Designing a minibinder for an Actinomycetes cysteine methyltransferase

The target is a cysteine methyltransferase from Actinomycetes.

Target sequence: MPDLDDFAARVLDVVDQVPPGQVVTYGDIAEYLGDGGPRRVGAVMSRHGNAVPWWRVLRADGSPPPGLEREALEQYRAEGTPLRASGQRVDLARARWAG

Starting binder: SLRELGAEIAGKLETPEGAAEFMKLARELSFALGNPKEARAIMKEMKRKFPDLGRMVEEIMSKLNRKEQAEFLYELRSFLIRQYVALVEEEENQ

Folding the sequences together gives this model.
């Protein structure tokens, strides 16, 4: 079995646990792990994110991942994720996962 | 142990696609533990897509209380993630 201390696996562990209707930011994940930074977390998501609920990880301003906005918004609506009035960004104040 | 059972099941996944799909179902099952109708539907789908592994999960779950079921699924998902990453890296090195 792969080493459980692998940074990529640890990032995916966190994302896997985010419940439907809730979200985290790239920075939240880095802070939770005490390692890396939002950029390194983003690199893991870019390479391995397909296996986890990738739409639940977003930028601090509530924006969905670039290039995947339509698909992410479809998931937020299906899961009841709170959106801002415009319907284009997640309302982090209401949707942020406490862990 | 529940950890060892999770690792054994995860290790039987041989492709990134299979590992990712099994992981998705295990995640959905974990979130559905409080909803018997939804949990049964997910278990049925797991057995349909992965007959042998789905039966193993079902048998294990049938012997566990709700807290133990959550723990087992947590461990299984952790090992599935690691199996998935290892398989992706293996494909990239072929």
């Amino acid at each position: 079995m792969p080493d459980l201390d692998d940074f990529a696996a640890r990032v995916l562990d966190v994302v896997d646990q985010v419940p439907p209707g809730q979200v985290v930011t790239y920075g939240d994940i880095a802070e939770y792990l005490g390692d890396g930074g939002p950029r390194r977390v983003g690199a893991v998501m870019s390479r391995h994110g397909n296996a986890v609920p990738w739409w639940r990880v977003l930028r601090a301003d509530g924006s969905p991942p670039p290039g995947l906005e339509r698909e992410a918004l479809e998931q937020y609506r299906a899961e009841g994720t709170p959106l801002r009035a415009s319907g284009q960004r997640v309302d982090l104040a209401r949707a942020r996962w406490a862990g | 142990s529940l950890r060892e059972l999770g690792a054994e099941i995860a290790g039987k996944l041989e492709t990134p696609e299979g590992a990712a799909e099994f992981m998705k179902l295990a995640r959905e099952l974990s979130f559905a533990l409080g909803n018997p109708k939804e949990a049964r539907a997910i278990m049925k789908e797991m057995k349909r897509k992965f007959p042998d592994l789905g039966r193993m999960v079902e048998e294990i779950m049938s012997k566990l209380n709700r807290k133990e079921q959550a723990e087992f699924l947590y461990e299984l998902r952790s090992f599935l993630i690691r199996q998935y990453v290892a398989l992706v890296e293996e494909e990239e090195n072929q």

None of these binders has been made or tested, so every structure and binding effect is computed rather than measured.

Problem: What happens to predicted affinity for the target when R27W is introduced into the starting binder?

Solution: It falls sharply. The binder's Arg27, on helix 2, lies against target Asp16 and Pro53 and forms a salt bridge with Asp16. With tryptophan there, no reliable binding arrangement emerges. Losing the charge pair is a likely cause, and the bulky ring may also fit poorly. The starting design remains the parent, meaning the best design so far, on which the next step builds.

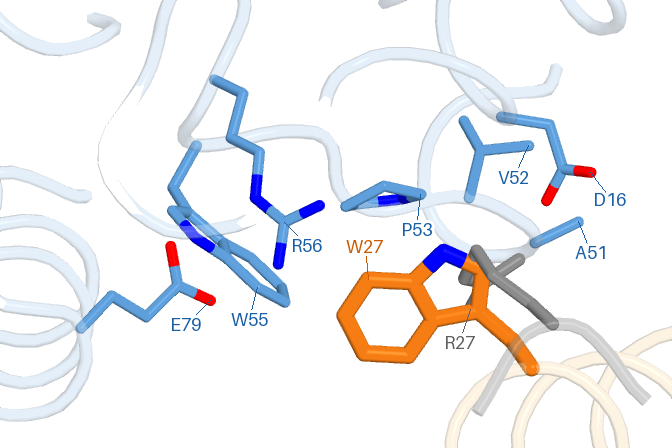
R27W beside target Asp16 and Pro53, with the old side chain gray, the new one orange and target residues blue. Dashes in these pictures mark polar contacts in a single prediction; the text follows the consensus of the predictions, so the two can differ.

Problem: Does R27Y weaken or strengthen modelled binding to the target?

Solution: It weakens it greatly. Tyr27 still rests on target Asp16 and Pro53, and adds hydrogen bonds to target Arg56 and the Val18 backbone. But the salt bridge is gone, and binder Arg77 trades its hydrogen bond to the Asp16 backbone for packing. The new bonds apparently cannot replace a positive charge at position 27.

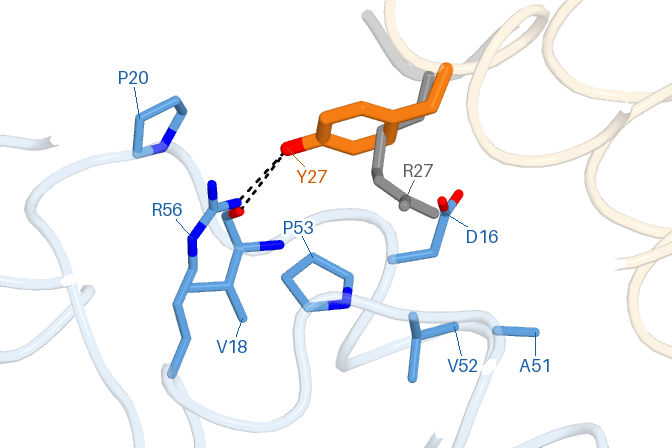
R27Y among target Asp16, Val18, Pro53 and Arg56.

Problem: Would the S78K variant be a stronger or a weaker candidate for binding the target?

Solution: Stronger, the prediction suggests. Ser78, on binder helix 5, only grazes target Leu4 and Asp13, and lysine only grazes Asp13, so direct contacts explain little. A positive charge near the acidic Asp13 may help even without a stable salt bridge. S78K joins the parent.

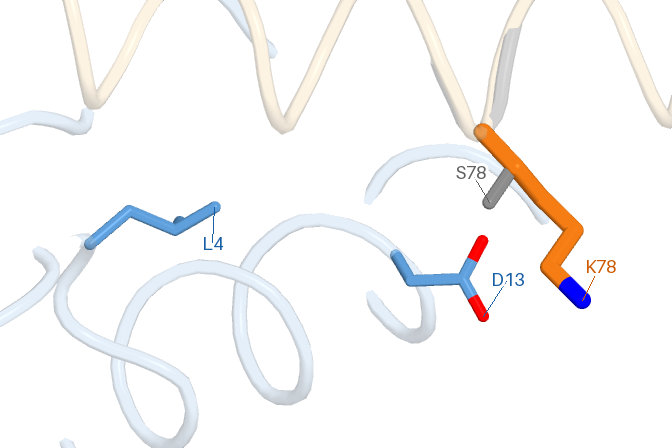
S78K near target Leu4 and Asp13.

Problem: Imagine a binder that differs from the new parent only by V85L. How would its affinity compare?

Solution: Its predicted affinity is higher. Val85, on binder helix 5, touches target Leu4, whereas the longer leucine settles against target Ala8, Ala9, Leu12 and His48. Binder Val88 loses contact with His48, while binder Arg77 gains packing on target Asp16. Leucine probably covers this largely nonpolar patch more completely than valine can. V85L is carried forward.

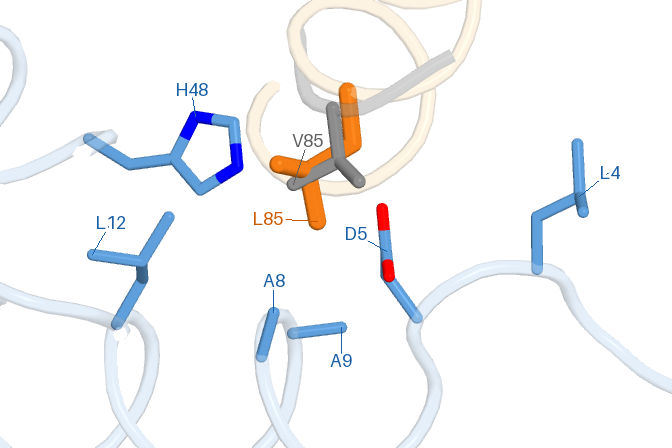
V85L with target Leu4, Ala8, Ala9, Leu12 and His48.

Problem: If D52E were the only difference from the parent, would binding remain the same?

Solution: Yes, it is expected to stay about the same. Binder position 52 lies on helix 4, and neither aspartate nor glutamate makes lasting contact with the target. Lengthening a side chain away from the interface while keeping its charge plausibly changes little. The mutation is not kept.

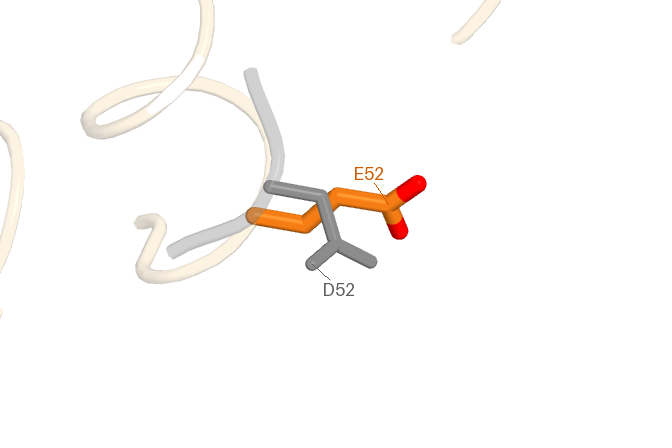
D52E on the binder, with no target residue close enough to be drawn.

Problem: Following A20L and R82I together, how does the binder compare with the parent?

Solution: It is predicted to bind far worse. On binder helix 2, Leu20 touches target Ala51 as alanine does. On helix 5, Arg82 forms a salt bridge with target Asp6 and lies against Ala9, but isoleucine merely brushes target Leu4. Elsewhere, binder Tyr84 loses a hydrogen bond to target Asn50 and binder Arg77 loses packing, although Arg27 and Arg77 gain hydrogen bonds to the target backbone. The lost salt bridge is a plausible cause, but this step cannot separate the two mutations. Both are dropped.

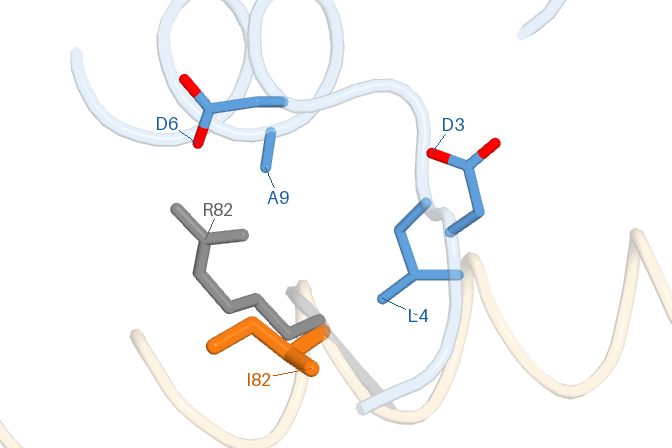
R82I near target Leu4, Asp6 and Ala9.

Problem: What happens to affinity when Y74K is introduced into the binder?

Solution: Computed affinity holds steady. Tyr74, on binder helix 5, leans on target Gln17, while lysine finds no consistent partner. That ring contact therefore seems to contribute little, and this extra positive charge brings no evident benefit. The parent keeps Tyr74.

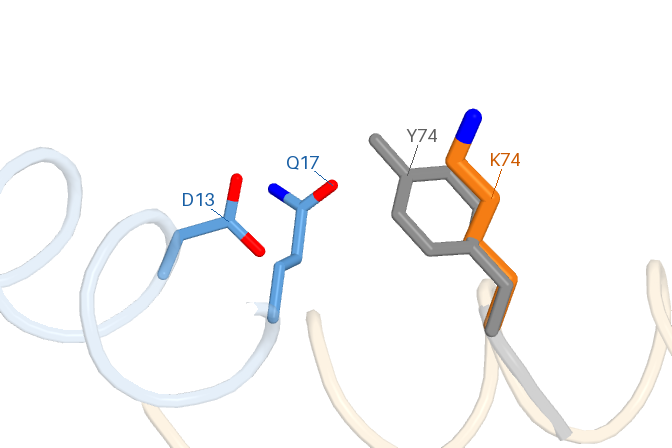
Y74K near target Asp13 and Gln17.

Problem: Does R77I weaken or strengthen binding to the target?

Solution: It severely weakens predicted binding. Arg77 reaches from binder helix 5 to press against target Asp16 and form a salt bridge with it. The isoleucine variant cannot be placed on the target with confidence. A short, branched hydrocarbon offers a carboxylate no partner, which suggests that Asp16 needs Arg77 as well as Arg27. The arginine stays.

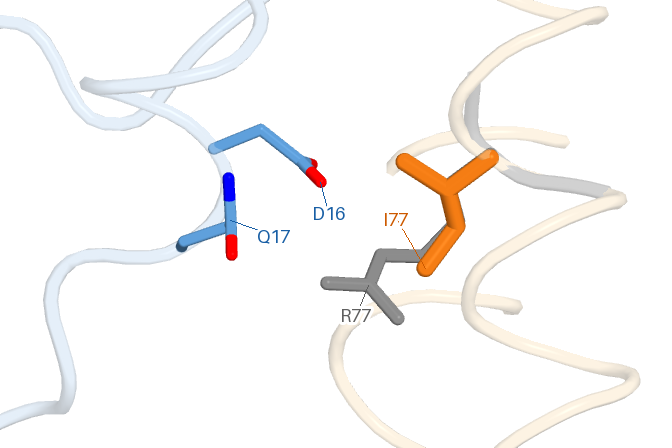
R77I laid onto the parent's pose, beside target Asp16 and Gln17.

Problem: Would the F31Y variant be a stronger or a weaker candidate?

Solution: Neither; it is predicted to be about equivalent. Phe31, on binder helix 2, covers target Pro19 and Pro20. Tyrosine does the same and adds a hydrogen bond to the target's Gln17 backbone. Meanwhile, binder Arg82 moves its salt bridge from target Asp6 to Asp13 and bonds to the target's Leu4 backbone. New hydrogen bonds may only repay the cost of taking polar groups out of water. Phe31 is retained.

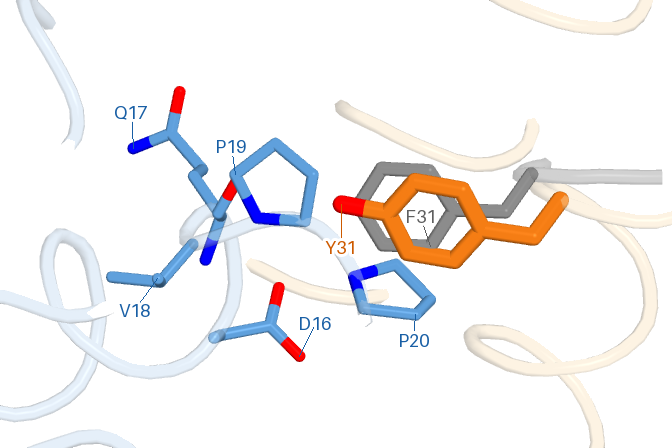
F31Y with target Gln17, Pro19 and Pro20.

Problem: Imagine a version that differs from the parent only by M23N. How would its affinity compare?

Solution: Modelled affinity is roughly unchanged. Met23, on binder helix 2, rests on target Ala51. Asparagine instead forms hydrogen bonds with target Asp16 and the Ala51 backbone. Among other shifts, binder Lys78 gains contact with target Asp13, while binder Ile81 loses contact with Ala9 and Asp13. Gains and losses appear to balance, and the parent is unchanged.

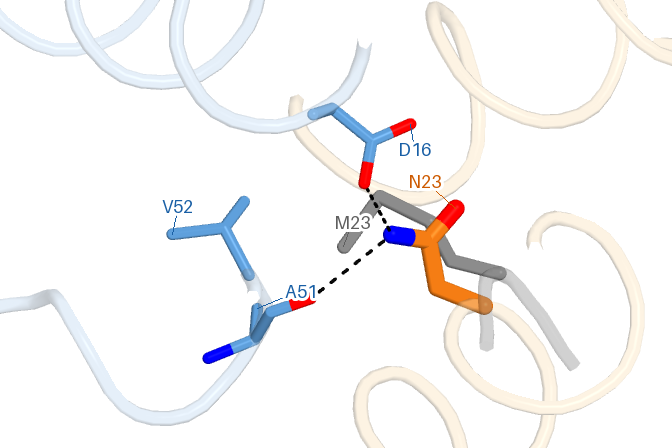
M23N beside target Asp16, Ala51 and Val52.

Problem: If F31L and R77N were the only differences from the parent, would binding remain the same?

Solution: No, it is predicted to decrease steeply, and no dependable complex emerges. The binder gives up both the aromatic ring over target Pro19 and Pro20 and a positive charge paired with target Asp16. The R77I result suggests that losing the arginine could be enough, but the effect of Leu31 alone is unknown. Neither mutation is kept.

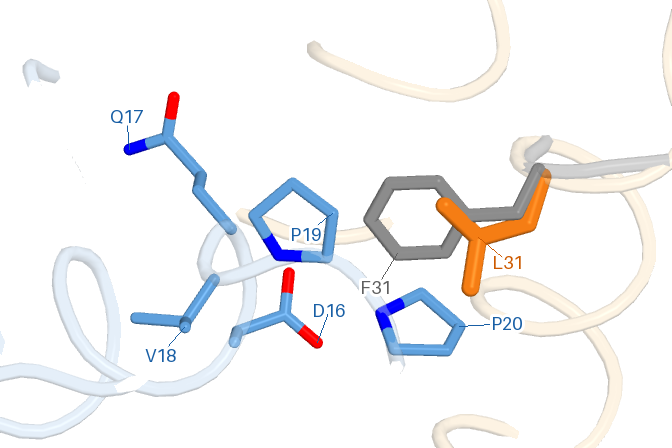
F31L laid onto the parent's pose, near target Pro19 and Pro20.

Problem: Following R27E, how does the binder compare with the parent?

Solution: Its computed binding is far worse, and its position on the target becomes uncertain. Glutamate puts a negative charge where binder Arg27 pairs with target Asp16, presumably turning attraction into repulsion. Together with the two aromatic replacements, this points to a need for positive charge here. Arg27 stays.

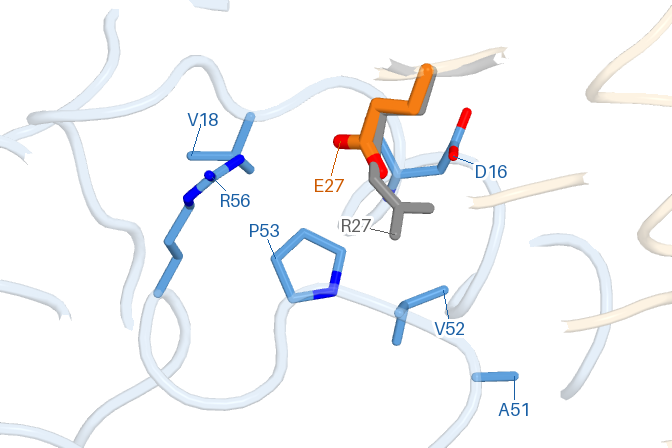
R27E laid onto the parent's pose, near target Asp16, Pro53 and Arg56.

Problem: What happens to affinity when L5A and E89K are introduced together?

Solution: Predicted affinity stays about level. Binder position 5, on helix 1, has no persistent target contact as either leucine or alanine. Glu89, on binder helix 5, sits near the like charge of target Asp5, and lysine removes that pairing without forming a stable contact. Binder Phe31 also picks up contact with target Gln17. Any relief of repulsion may be small, or offset by L5A. The pair is set aside.

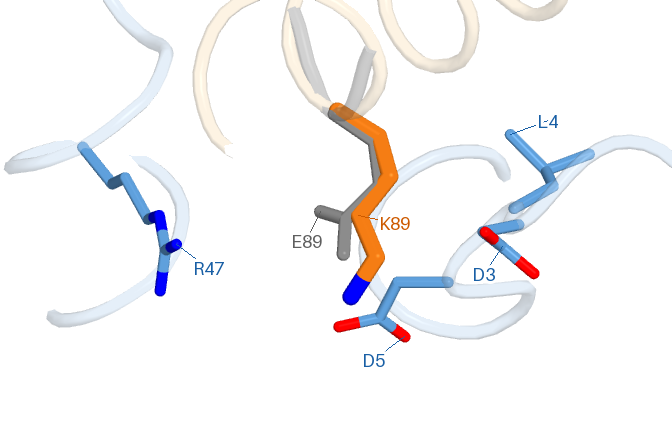
E89K near target Asp5 and Arg47.

Problem: Does L85F weaken or strengthen binding to the target?

Solution: It weakens modelled binding by a wide margin. Binder Phe85 touches the same target residues as leucine, namely Ala8, Ala9, Leu12 and His48, while neighboring binder Tyr84 loses its hydrogen bond to target Asn50. These contacts hardly explain so large a drop. The rigid ring may be too bulky to sit comfortably on the patch. Leu85 remains.

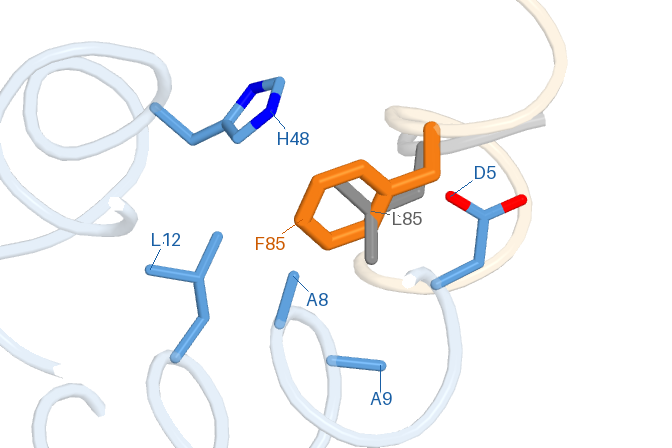
L85F against target Ala8, Ala9, Leu12 and His48.

Problem: Would the K78E variant be a stronger or a weaker candidate?

Solution: Much weaker, according to the prediction, with no convincing placement on the target. Although binder Lys78 makes only glancing contact with target Asp13, glutamate would bring two acids together. Lysine ranks above serine and glutamate far below lysine, which fits a preference for positive charge. The parent keeps Lys78.

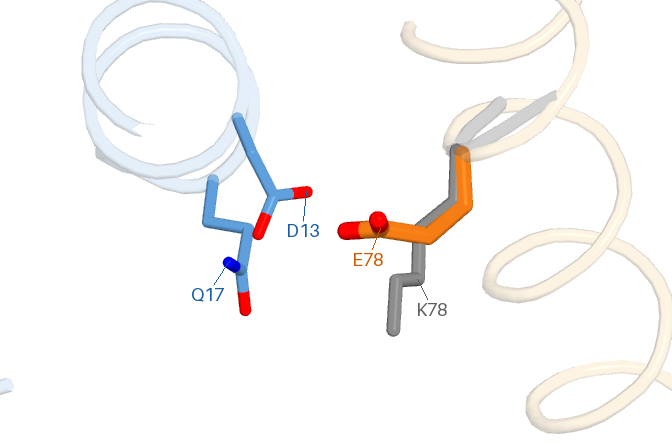
K78E laid onto the parent's pose, near target Asp13 and Gln17.

Problem: Imagine that F31W is the only change to the parent. How would affinity compare?

Solution: It is expected to be comparable. Binder Trp31 lies over target Pro19 and Pro20 just as phenylalanine does. Aromatic faces generally suit proline rings, and all three aromatic residues tried here fare alike, so extra ring area seems unnecessary. Phe31 stays.

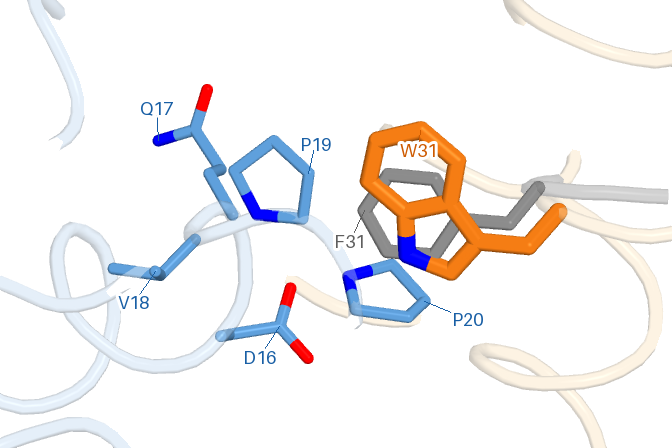
F31W beside target Pro19 and Pro20.

Problem: If M23L and E89K were the only differences from the parent, would binding remain the same?

Solution: No, it is predicted to increase. Binder Leu23 keeps the contact with target Ala51, and Lys89 lightly brushes target Asp5 where glutamate presents a like charge. Elsewhere on the binder, Arg77 gains a hydrogen bond to the target's Asp16 backbone, Lys78 settles against target Asp13, and Arg82 switches its salt bridge from Asp6 to Asp13. Leucine's lower flexibility and the relief of repulsion could both help. E89K brings no clear gain alongside L5A, which hints at a role for M23L, but neither is tested alone. Both enter the parent.

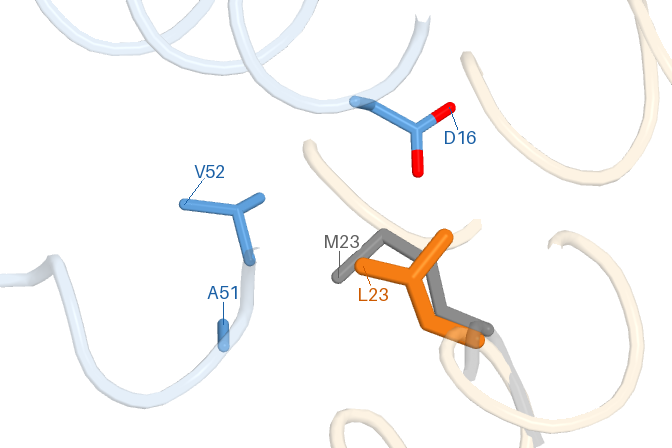
M23L beside target Asp16, Ala51 and Val52.

Problem: Following A20M and L85N, how does the binder compare with this parent?

Solution: It is predicted to bind much worse, with no trustworthy bound structure. Asparagine puts a polar amide where binder Leu85 covers target Ala8, Ala9, Leu12 and His48. Methionine adds bulk where the binder's small Ala20 meets target Ala51. Either could be responsible, and both are dropped.

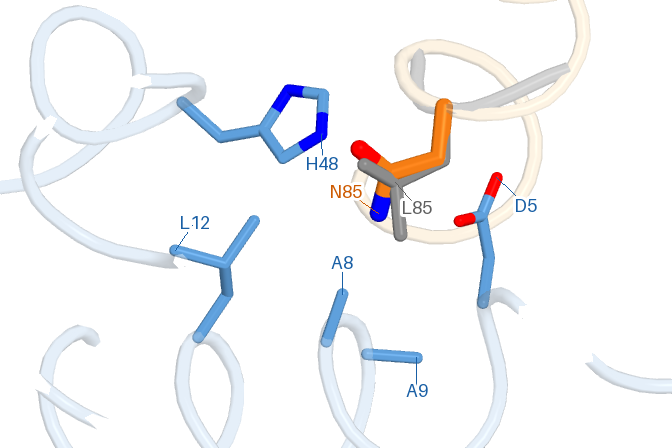
L85N laid onto the parent's pose, near target Ala8, Ala9, Leu12 and His48.

Problem: What happens to affinity when R77Y is introduced into the binder?

Solution: Computed affinity falls a long way. Binder Arg77 now holds target Asp16 through packing, a salt bridge and a backbone hydrogen bond, whereas the tyrosine variant has no well-defined fit. Tyrosine is large and can donate a hydrogen bond, but like isoleucine and asparagine it lacks the charge that seems to matter here. Arg77 is retained.

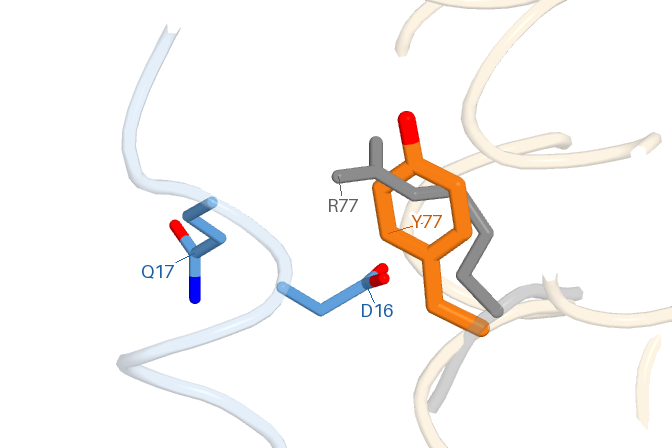
R77Y beside target Asp16 and Gln17.

The best design overall carries M23L, S78K, V85L and E89K. It is predicted to bind far better than the starting binder, and its interface is modelled with confidence.

Final binder: SLRELGAEIAGKLETPEGAAEFLKLARELSFALGNPKEARAIMKEMKRKFPDLGRMVEEIMSKLNRKEQAEFLYELRKFLIRQYLALVKEEENQ

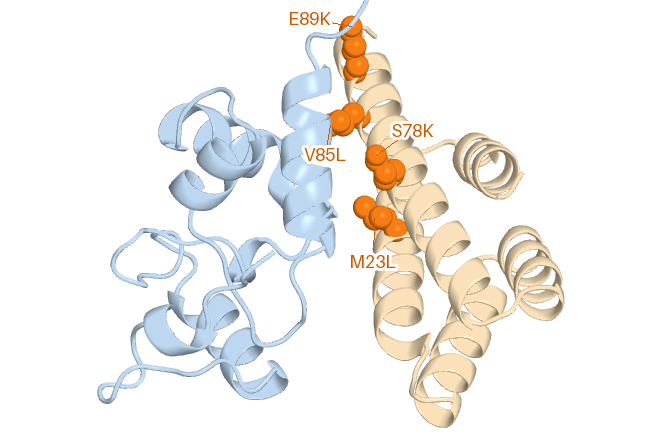
The whole final complex, with the target pale blue, the binder pale orange and the side chains that differ from the start as orange spheres.

The predictions favor a binder that meets the target's acidic residues with positive charge. Binder Arg27 and Arg77 converge on target Asp16 from two helices, and every variant lacking either ranks far lower. Binder Lys78 and Arg82 face target Asp13, with direct evidence for the lysine and only a paired mutation supporting the arginine. Placement seems to matter, since a lysine at binder position 74 adds no clear benefit.

Around these charges, the predictions favor nonpolar side chains of matching size. At binder position 85, leucine suits the target's Ala8, Ala9, Leu12 and His48 better than valine or phenylalanine. Binder Ile81 and Tyr84 extend that packing, although neither is varied. Binder position 31 accepts phenylalanine, tyrosine or tryptophan over target Pro19 and Pro20. Binder Ala20 and Leu23 meet target Ala51, with Leu23 favored in combination with Lys89.

The changes to avoid, on these predictions, are replacing either arginine at target Asp16, putting an acid at binder position 27 or 78, and placing a bulky ring at 85. Enlarging binder Ala20, removing Arg82 and making position 85 polar also call for caution, though each is seen only alongside another mutation.